The starting design is a 67-residue minibinder that lays its first and third helices against a putative acetyltransferase from Agrobacterium.

Target sequence: MIRSQVHVNIADDADIDFIARGFSTIKPLASSAEGASALSPELLYSIIKSQSNPIYQLWQFAVATIDFRRVGFIQTMDFELIRQPLMYQASLGFYSLAPGLPRFSGHLRLINAIYVDQSQRNNGVGKALVQSQQARFRETMGLLYSEYNNDYIGFYRSLGFVEEVPGLSNTLQEKDVYLLVKKFQA

Starting binder sequence: MSAETRFKLLQEVTLLVYKWADKNGLKVPQLTEETIREILDKFADENGVDDEDKKGFFKFLVGFFQQ

In silico complex, binder last:
């Protein structure tokens, strides 16, 4: 059986609709039972297309394809960007957990979003997306998780990400946000 | 109002500003505070947003679009 190869490229204008639609399926970090709203596909499309929002820039996204079909994407950004006071407005509440945002000493490349088409789960797409960003930025990488949004921790652990504070996942506090990190090794 | 309702309404009115700009052939930098206020006033009337919350929405929208 010939195995389809995953290709990852920095997004361009033609990818915006795919990104916006896939992003609408991503659970917001602040999603409790009383629920922050997800970003709508139409709104995110408009934000990215305008090229005016500092935390939703097209160059932050990379798109995975198999046989020229879009099958996933990943978004990364400098972690300090989301800690700036004005970024709460720019995120339209995606970071409504601001009091609980962790600090990190040094540079951190934040994986803000990852989407893999359901039909391609367990086909190496997520790994390819993460590894492409590790190769591109060559920085310590991290991601946020919470009591309400942590189903993906096992996947990242399989890629070598570790809790910043060992054992913290056993003591998660409501509305607190934590880091899973992987240090860059030359 | 609740924080969840506030964020939902903010997303809705923000999208309305983008739709208005697109309908009128305008880019984001061409949006004026006057236009944002007109859109917000109509939105607030239609959604029962009181004057206090409307002031907060206006400040947010101006900061969001005119950075």
């Amino acid at each position: 059986m010939i195995r389809s190869q995953v290709h990852v490229n920095i997004a361009d204008d033609a990818d915006i609709d795919f990104i916006a639609r896939g992003f609408s399926t991503i659970k917001p970090l602040a999603s409790s039972a009383e629920g922050a709203s997800a970003l709508s596909p139409e709104l995110l499309y408009s934000i990215i297309k305008s090229q005016s929002n500092p935390i939703y820039q097209l160059w932050q996204f990379a798109v995975a394809t198999i046989d020229f079909r879009r099958v996933g994407f990943i978004q990364t950004m400098d972690f300090e960007l989301i800690r700036q006071p004005l970024m709460y407005q720019a995120s339209l509440g995606f970071y409504s957990l601001a009091p609980g945002l962790p600090r990190f000493s040094g540079h951190l490349r934040l994986i803000n979003a990852i989407y893999v088409d359901q039909s391609q789960r367990n086909n190496g797409v997520g790994k390819a997306l993460v590894q492409s960003q590790q190769a591109r930025f060559r920085e310590t990488m991290g991601l946020l998780y919470s009591e309400y949004n942590n189903d993906y921790i096992g996947f990242y652990r399989s890629l070598g990400f570790v809790e910043e504070v060992p054992g913290l996942s056993n003591t998660l506090q409501e509305k607190d946000v934590y880091l899973l990190v992987k240090k860059f090794q030359a | 109002m609740s924080a969840e309702t506030r964020f939902k309404l903010l997303q809705e009115v923000t999208l309305l500003v983008y739709k208005w700009a697109d309908k009128n052939g305008l880019k984001v930098p061409q949006l004026t505070e006057e236009t944002i206020r007109e859109i917000l006033d109509k939105f607030a009337d239609e959604n029962g947003v009181d004057d206090e919350d409307k002031k907060g929405f206006f400040k947010f929208l101006v900061g969001f679009f005119q950075q």

Along helix 1, the binder's Phe7, Gln11, Thr14, Leu15 and Tyr18 face the target, all but Phe7 touching target Leu43. From helix 3, Phe60 rests on target Gln89 and Leu92, and Phe64 on target Ile47, Ala90 and Leu92. All structures and binding outcomes here are computed predictions, not measurements. Each trial mutates the best binder so far, called the parent sequence, and is compared with it.

The first trial is Lys8Glu, and the variant's predicted affinity rises above that of the parent sequence. In helix 1, Lys8 only grazes target Ser37, and Glu8 finds no steady partner. Elsewhere, binder Phe60 picks up target Tyr88 while Phe7 leaves target Gly93. The charge reversal may suit the local electrostatics, but the contacts offer no clear explanation. Glu8 is carried forward.

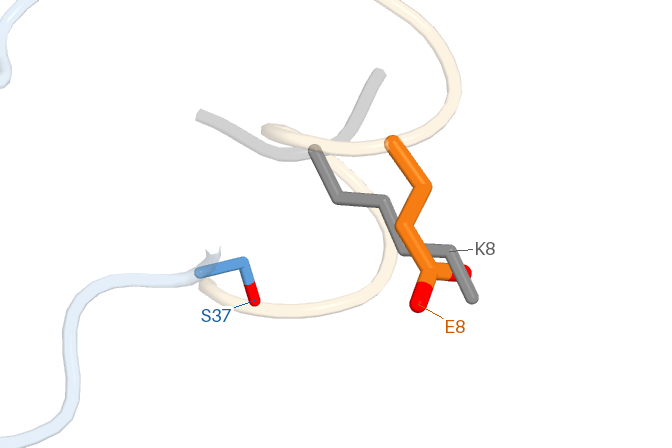
Lys8Glu beside target Ser37, with the old side chain gray, the new one orange and target residues blue, as in all the close-ups. Throughout, dashed lines are the polar contacts of just the one model drawn; the text follows the consensus of the predictions, so the two can differ.

For Tyr18His, the computed affinity is far lower. Tyr18 spreads its ring from helix 1 over target Leu43, Ser46 and Ile47, whereas the histidine variant has no reliably modelled pose. In this sequence, the smaller, more polar ring may cover that largely hydrophobic patch too poorly. Tyr18 stays.

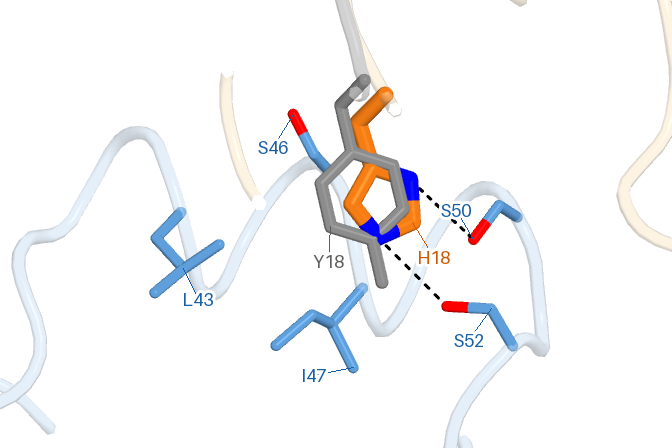
Tyr18His with target Leu43, Ser46, Ile47, Ser50 and Ser52.

If the binder undergoes Glu4Arg, its complex is expected to form much less readily. Glu4, early in helix 1, brushes target Ser37, and Arg4 has no lasting contact. Binder Phe7 shifts from target Ser37 to Gly93, and Gln11 moves its hydrogen bond from the backbone of target Ser40 to that of Leu92. A long, positive side chain here may unsettle the helix's seating beside the target's Ser37 loop. The mutation is dropped.

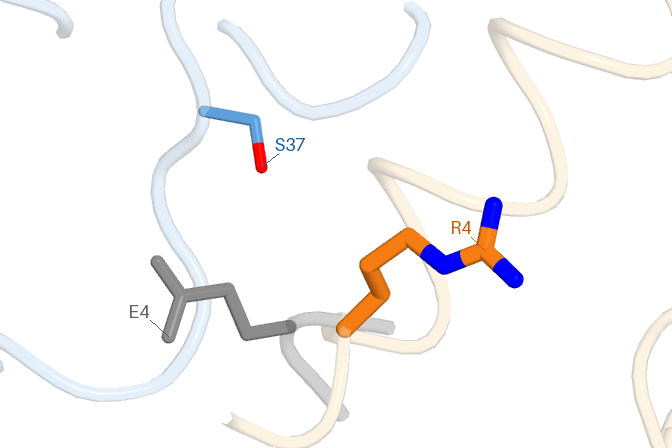
Glu4Arg next to target Ser37.

Phe7Ser likely leaves binding about unchanged. The phenylalanine in helix 1 lies against target Ser37 and Leu92, while serine just reaches Ser37. Losing so large a ring at no apparent cost suggests that its packing contributes little. The parent sequence is retained.

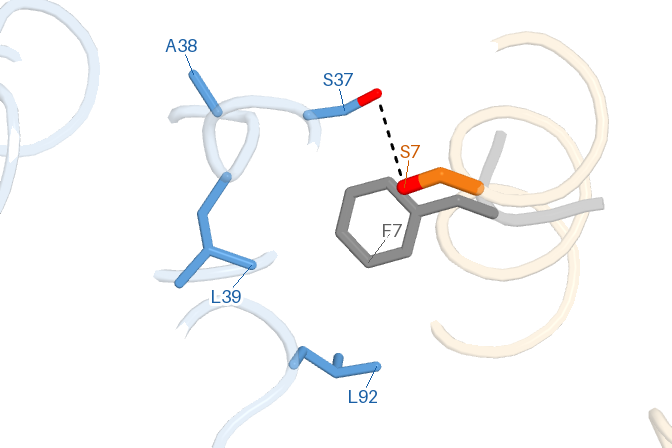
Phe7Ser among target Ser37, Ala38, Leu39 and Leu92.

The Phe60Val variant's predicted affinity sinks far below that of the parent sequence. From helix 3, Phe60 covers target Tyr88, Gln89 and Leu92; with valine, no dependable pose emerges. Valine is hydrophobic but short, and probably cannot span the gap to this surface. Phe60 is kept.

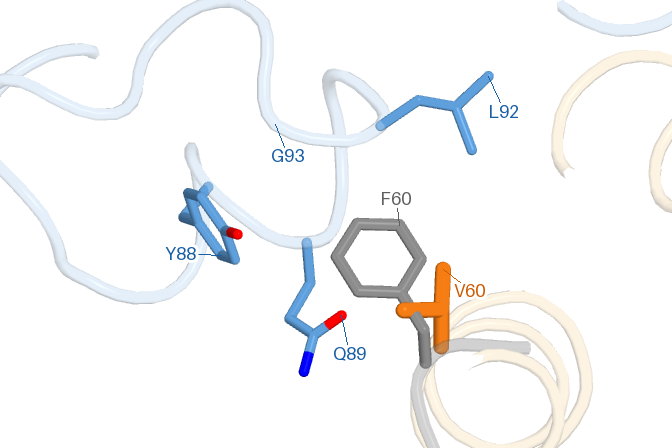
Phe60Val, with the variant laid onto the earlier design's pose, near target Tyr88, Gln89, Leu92 and Gly93.

For Phe60His, modelled affinity is also much lower. Histidine holds on to target Gln89 but loses Tyr88 and Leu92, and new contacts from binder Tyr18 to target Ser50 and Ser52 do not compensate. Taken with valine, this suggests that the position needs both size and hydrophobicity. Histidine is rejected.

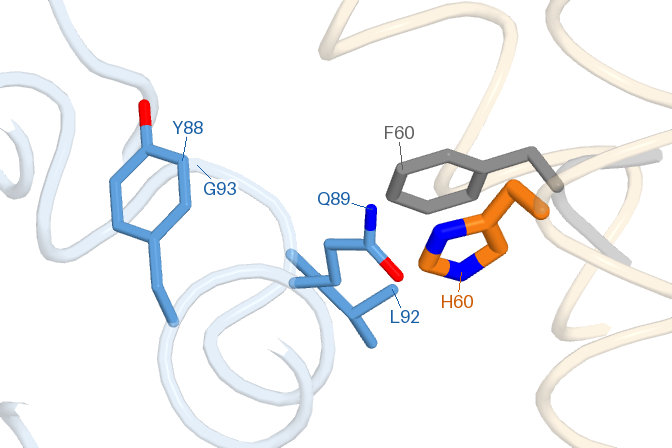
Phe60His with target Tyr88, Gln89, Leu92 and Gly93.

With Leu15Met, the complex is predicted to form far less readily. Leu15, in helix 1, sits against target Glu42 and Leu43. Methionine keeps both and adds Ser46, but the binder's loop residue Val28 loses target Ser52. The longer, more flexible chain may fit less snugly than branched leucine, although the contacts hardly account for so large a drop. Leu15 remains.

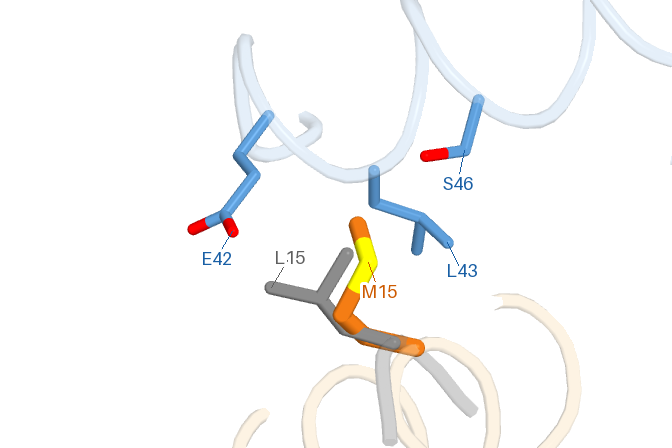
Leu15Met against target Glu42, Leu43 and Ser46.

Ala21Leu likely gives better binding. Neither residue at this helix 1 position makes steady contact with the target, so the interface does not explain the gain. One possibility is that leucine improves the binder's own packing and steadies its binding face. Leu21 joins Glu8 in the parent sequence.

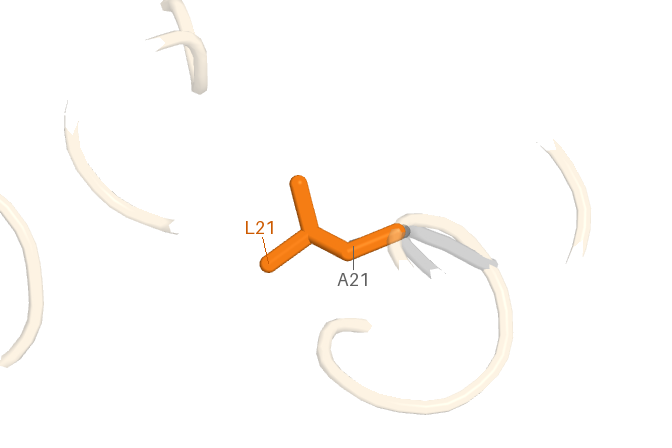
Ala21Leu, with no target residue close enough to be drawn.

The Phe64Met variant's computed affinity falls well below that of the parent sequence. Phe64 reaches from helix 3 to target Ile47, Ala90 and Leu92, thereby linking separate target helices. Methionine retains only Leu92, and binder Phe7 and Gln11 shift much as they do with Glu4Arg. A flexible hydrophobic chain seems a poor substitute for a broad, rigid ring. Phe64 stays.

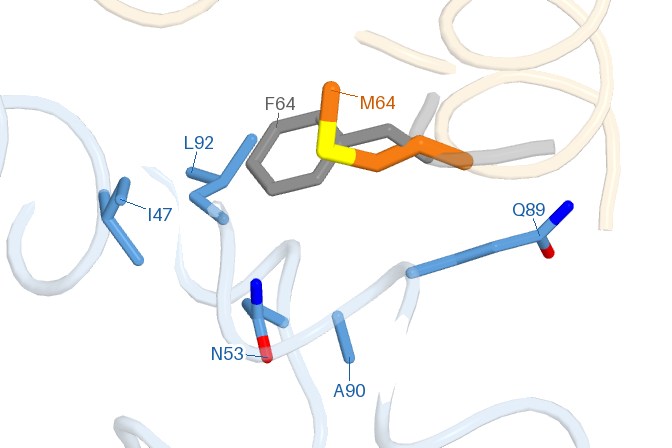
Phe64Met with target Ile47, Asn53, Gln89, Ala90 and Leu92.

For Leu10Ser, predicted affinity is lower. Leu10 in helix 1 makes hydrophobic contact with target Leu92, which serine does not maintain, and binder Phe60 also loses target Gln89. The small polar residue probably weakens the packing at this edge, and it is less favorable in a helix. Leucine is retained.

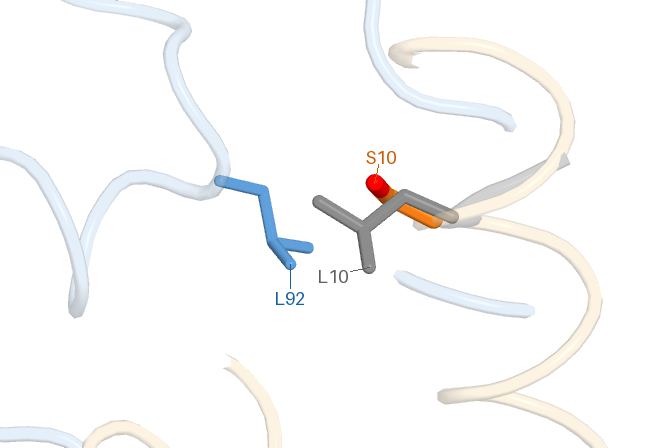
Leu10Ser beside target Leu92.

If the binder undergoes Phe64Asn, its complex is expected to form much less readily. Asparagine hydrogen-bonds to target Asn53 but gives up the packing against Ile47, Ala90 and Leu92, and helix 1 again shifts its contacts. A polar bond, which must compete with water, apparently cannot repay the loss of buried hydrophobic surface. The parent sequence stands.

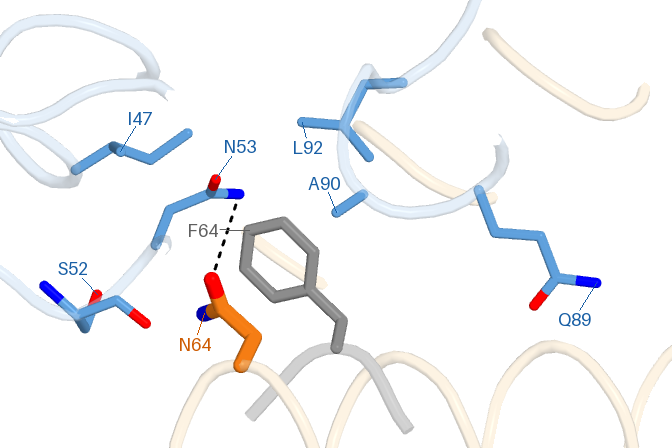
Phe64Asn with target Ile47, Ser52, Asn53, Gln89, Ala90 and Leu92.

The next trial combines Ser2Thr, Phe7Ser and Tyr18His, and likely gives better binding. Position 2, in the binder's opening loop, has no steady target contact either way. Phe7, which by now lies on target Ser37, Leu39, Leu92 and Phe94, gives way to a serine that hydrogen-bonds to the backbones of Ser37 and Phe94. His18 lets go of target Leu43, keeps Ser46 and Ile47, and both packs against and hydrogen-bonds to Ser52. Binder Gln11 and Thr14 gain target Phe94, the backbone of Glu4 bonds to target Ser37, and Phe64 releases target Leu92.

Tried singly, before Leu21 was present, Phe7Ser is predicted to be neutral and Tyr18His very harmful. Perhaps removing the bulky ring lets helix 1 settle where histidine can find a polar partner, but no one mutation can be given the credit. All three are carried forward.

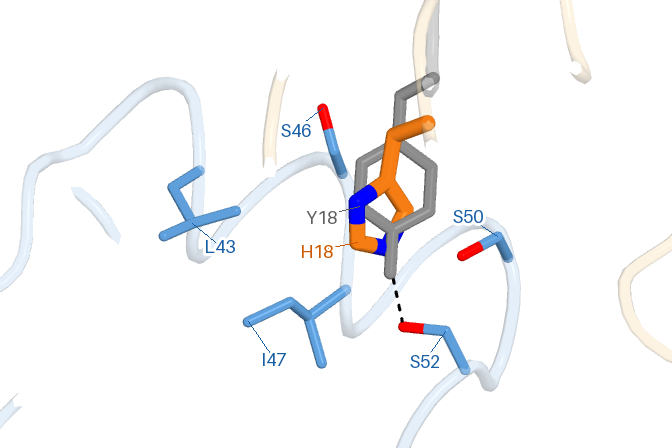
Tyr18His in the combined variant, with target Leu43, Ser46, Ile47, Ser50 and Ser52.

With Gln11Ile, Phe60Thr and Gln67His together, predicted affinity sinks far below that of the parent sequence. Gln11 hydrogen-bonds to the backbones of target Ala38 and Ser40 while lying against Leu39, Leu43 and Phe94. Phe60 covers target Ala90, Gly93 and Phe94, and the terminal Gln67 touches target Pro54 and Met87. The variant docks differently, with Ile11 on target Gln131, Thr60 hydrogen-bonded to target Val8 and Asn9, and His67 grazing target Trp59. Isoleucine cannot make glutamine's side-chain bonds and threonine lacks the ring, so either could undermine the earlier pose, but the effects cannot be separated. None is kept.

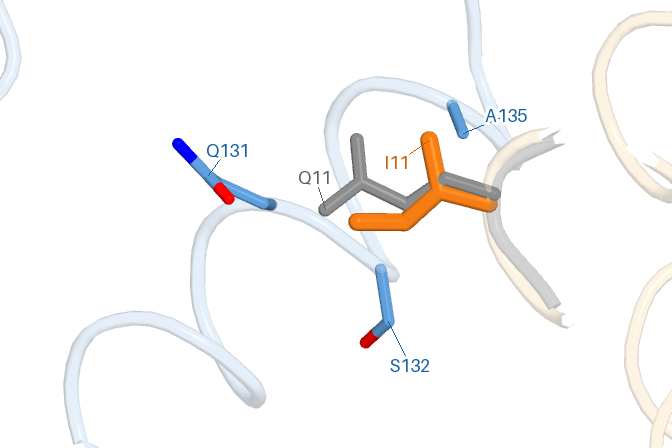
Gln11Ile, with the old binder laid onto the new pose, near target Gln131, Ser132 and Ala135.

For the combination of His18Tyr, Phe43His and Gln66Leu, computed affinity is lower. Tyrosine regains target Leu43 but forfeits histidine's packing and hydrogen bond with Ser52. Binder position 43, in helix 2, has no steady target contact before or after, and Leu66 in the tail loses glutamine's light touch on target Leu86. Binder Glu4, Phe64 and Phe65 also lose links to target Ser37, Asn53 and Ser52, respectively. Histidine may suit this seating better, though replacing Phe43 could equally disturb the binder's fold. All three are discarded.

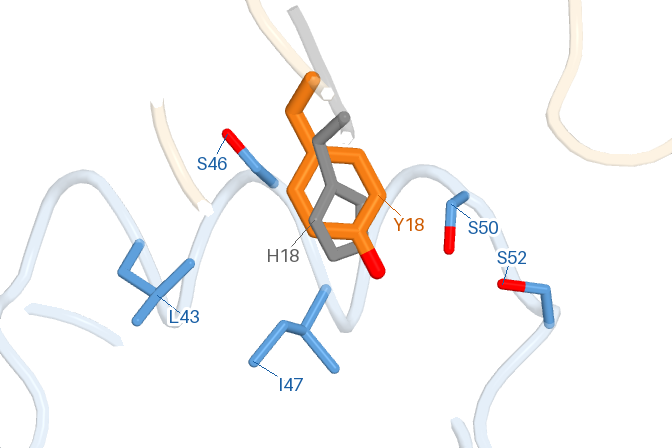
His18Tyr with target Leu43, Ser46, Ile47, Ser50 and Ser52.

With Phe64Arg, the complex is predicted to form far less readily. Phe64 now nestles among target Ile47, Ser52, Asn53, Ala90 and Phe94, and its backbone hydrogen-bonds to Asn53. The arginine variant cannot be placed with confidence. Burying a positive charge here, with no acidic residue among those neighbors, is probably costly. Phe64 is retained.

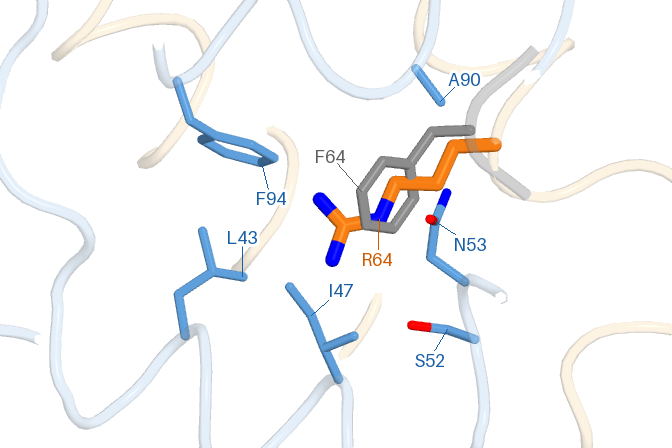
Phe64Arg, with the variant laid onto the earlier design's pose, among target Leu43, Ile47, Ser52, Asn53, Ala90 and Phe94.

Phe65Tyr likely gives much worse binding. Either ring reaches from helix 3 to target Ser52, but with tyrosine, binder His18 no longer packs against that serine, Phe60 loses target Gly93, and Gln67 loses target Met87. The added hydroxyl may need room or a polar partner that is unavailable, nudging the neighbors out of place. Phe65 stays.

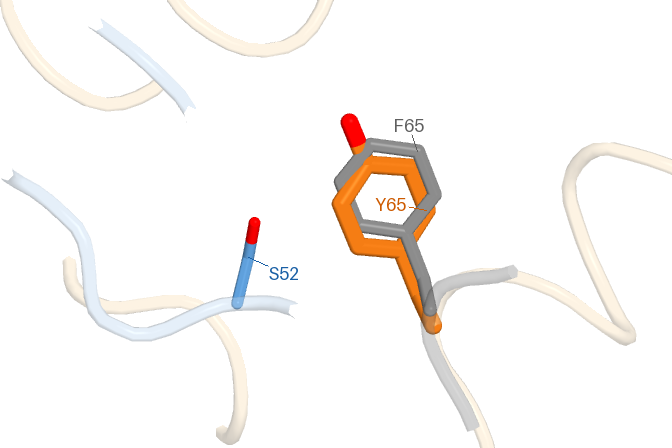
Phe65Tyr beside target Ser52.

The Gln67Ser variant's predicted affinity stays about level with that of the parent sequence. The binder's terminal residue keeps target Met87 and trades Pro54 for Leu86. A mobile chain end can probably accommodate either polar side chain. With no clear gain, Gln67 remains.

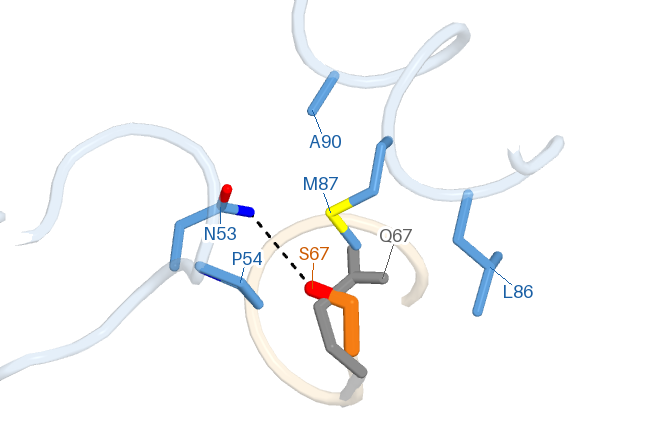
Gln67Ser with target Asn53, Pro54, Leu86, Met87 and Ala90.

For Phe64Gly, modelled affinity is far lower. Glycine removes the entire side chain that lies between target Ile47, Ala90 and Phe94, and no trustworthy pose results. The empty space, together with glycine's tendency to loosen a helix, is a plausible cause. The mutation is rejected.

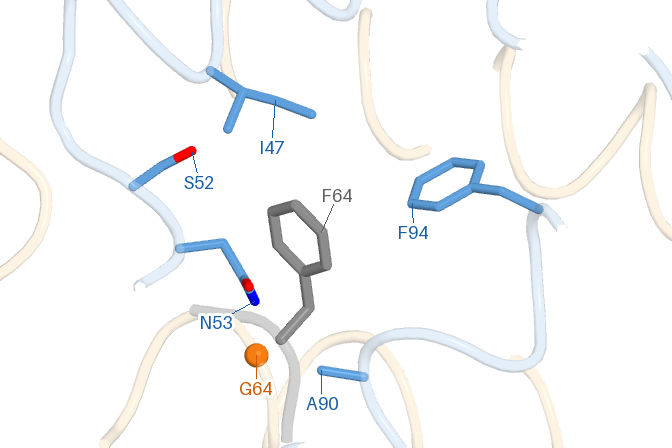
Phe64Gly, with the variant laid onto the earlier design's pose, among target Ile47, Ser52, Asn53, Ala90 and Phe94.

The best design overall carries Ser2Thr, Phe7Ser, Lys8Glu, Tyr18His and Ala21Leu. It is predicted to bind far better than the starting design, and its interface is modelled with confidence.

Final binder sequence: MTAETRSELLQEVTLLVHKWLDKNGLKVPQLTEETIREILDKFADENGVDDEDKKGFFKFLVGFFQQ

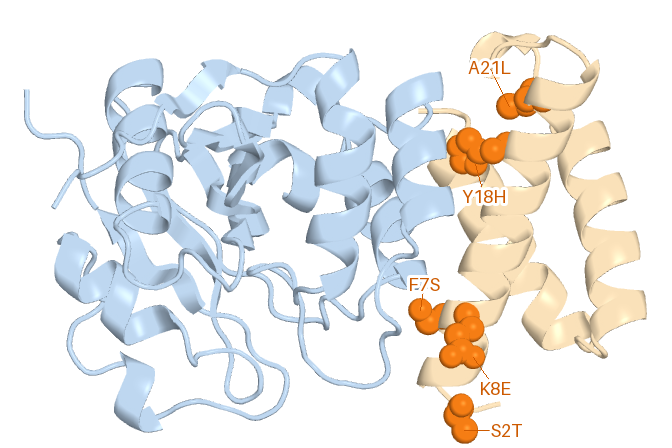
The whole final complex, with the target pale blue, the binder pale orange and the side chains that differ from the start as orange spheres.

For this target, the predictions favor a hydrophobic center with well-placed polar groups around it. On binder helix 3, phenylalanine is preferred at position 64, between target Ile47, Ala90 and Phe94, and at position 60, over target Ala90, Gly93 and Phe94. Position 65 favors phenylalanine over tyrosine beside target Ser52. On helix 1, leucine is preferred at position 10, by target Gly93, and at position 15, against target Glu42 and Leu43, with Thr14 packing between target Leu43 and Phe94.

Around that center, the favored design offers hydrogen bonds to the target's loops. Binder Glu4, Ser7 and Glu8 engage target Ser37, Gln11 bonds to the backbones of target Ala38 and Ser40, and His18 bonds to target Ser52. Binder Lys19 adds a salt bridge to target Glu42, though no trial tests it. Ser7 and His18 are supported only as a set with Thr2, while Leu21 appears to help without touching the target, and position 67 tolerates serine.

The predictions argue against smaller, flexible, polar or charged replacements for the rings at positions 60 and 64, and against arginine at 4, serine at 10 and methionine at 15. They favor preserving the central packing and judging each polar mutation together with its neighbors.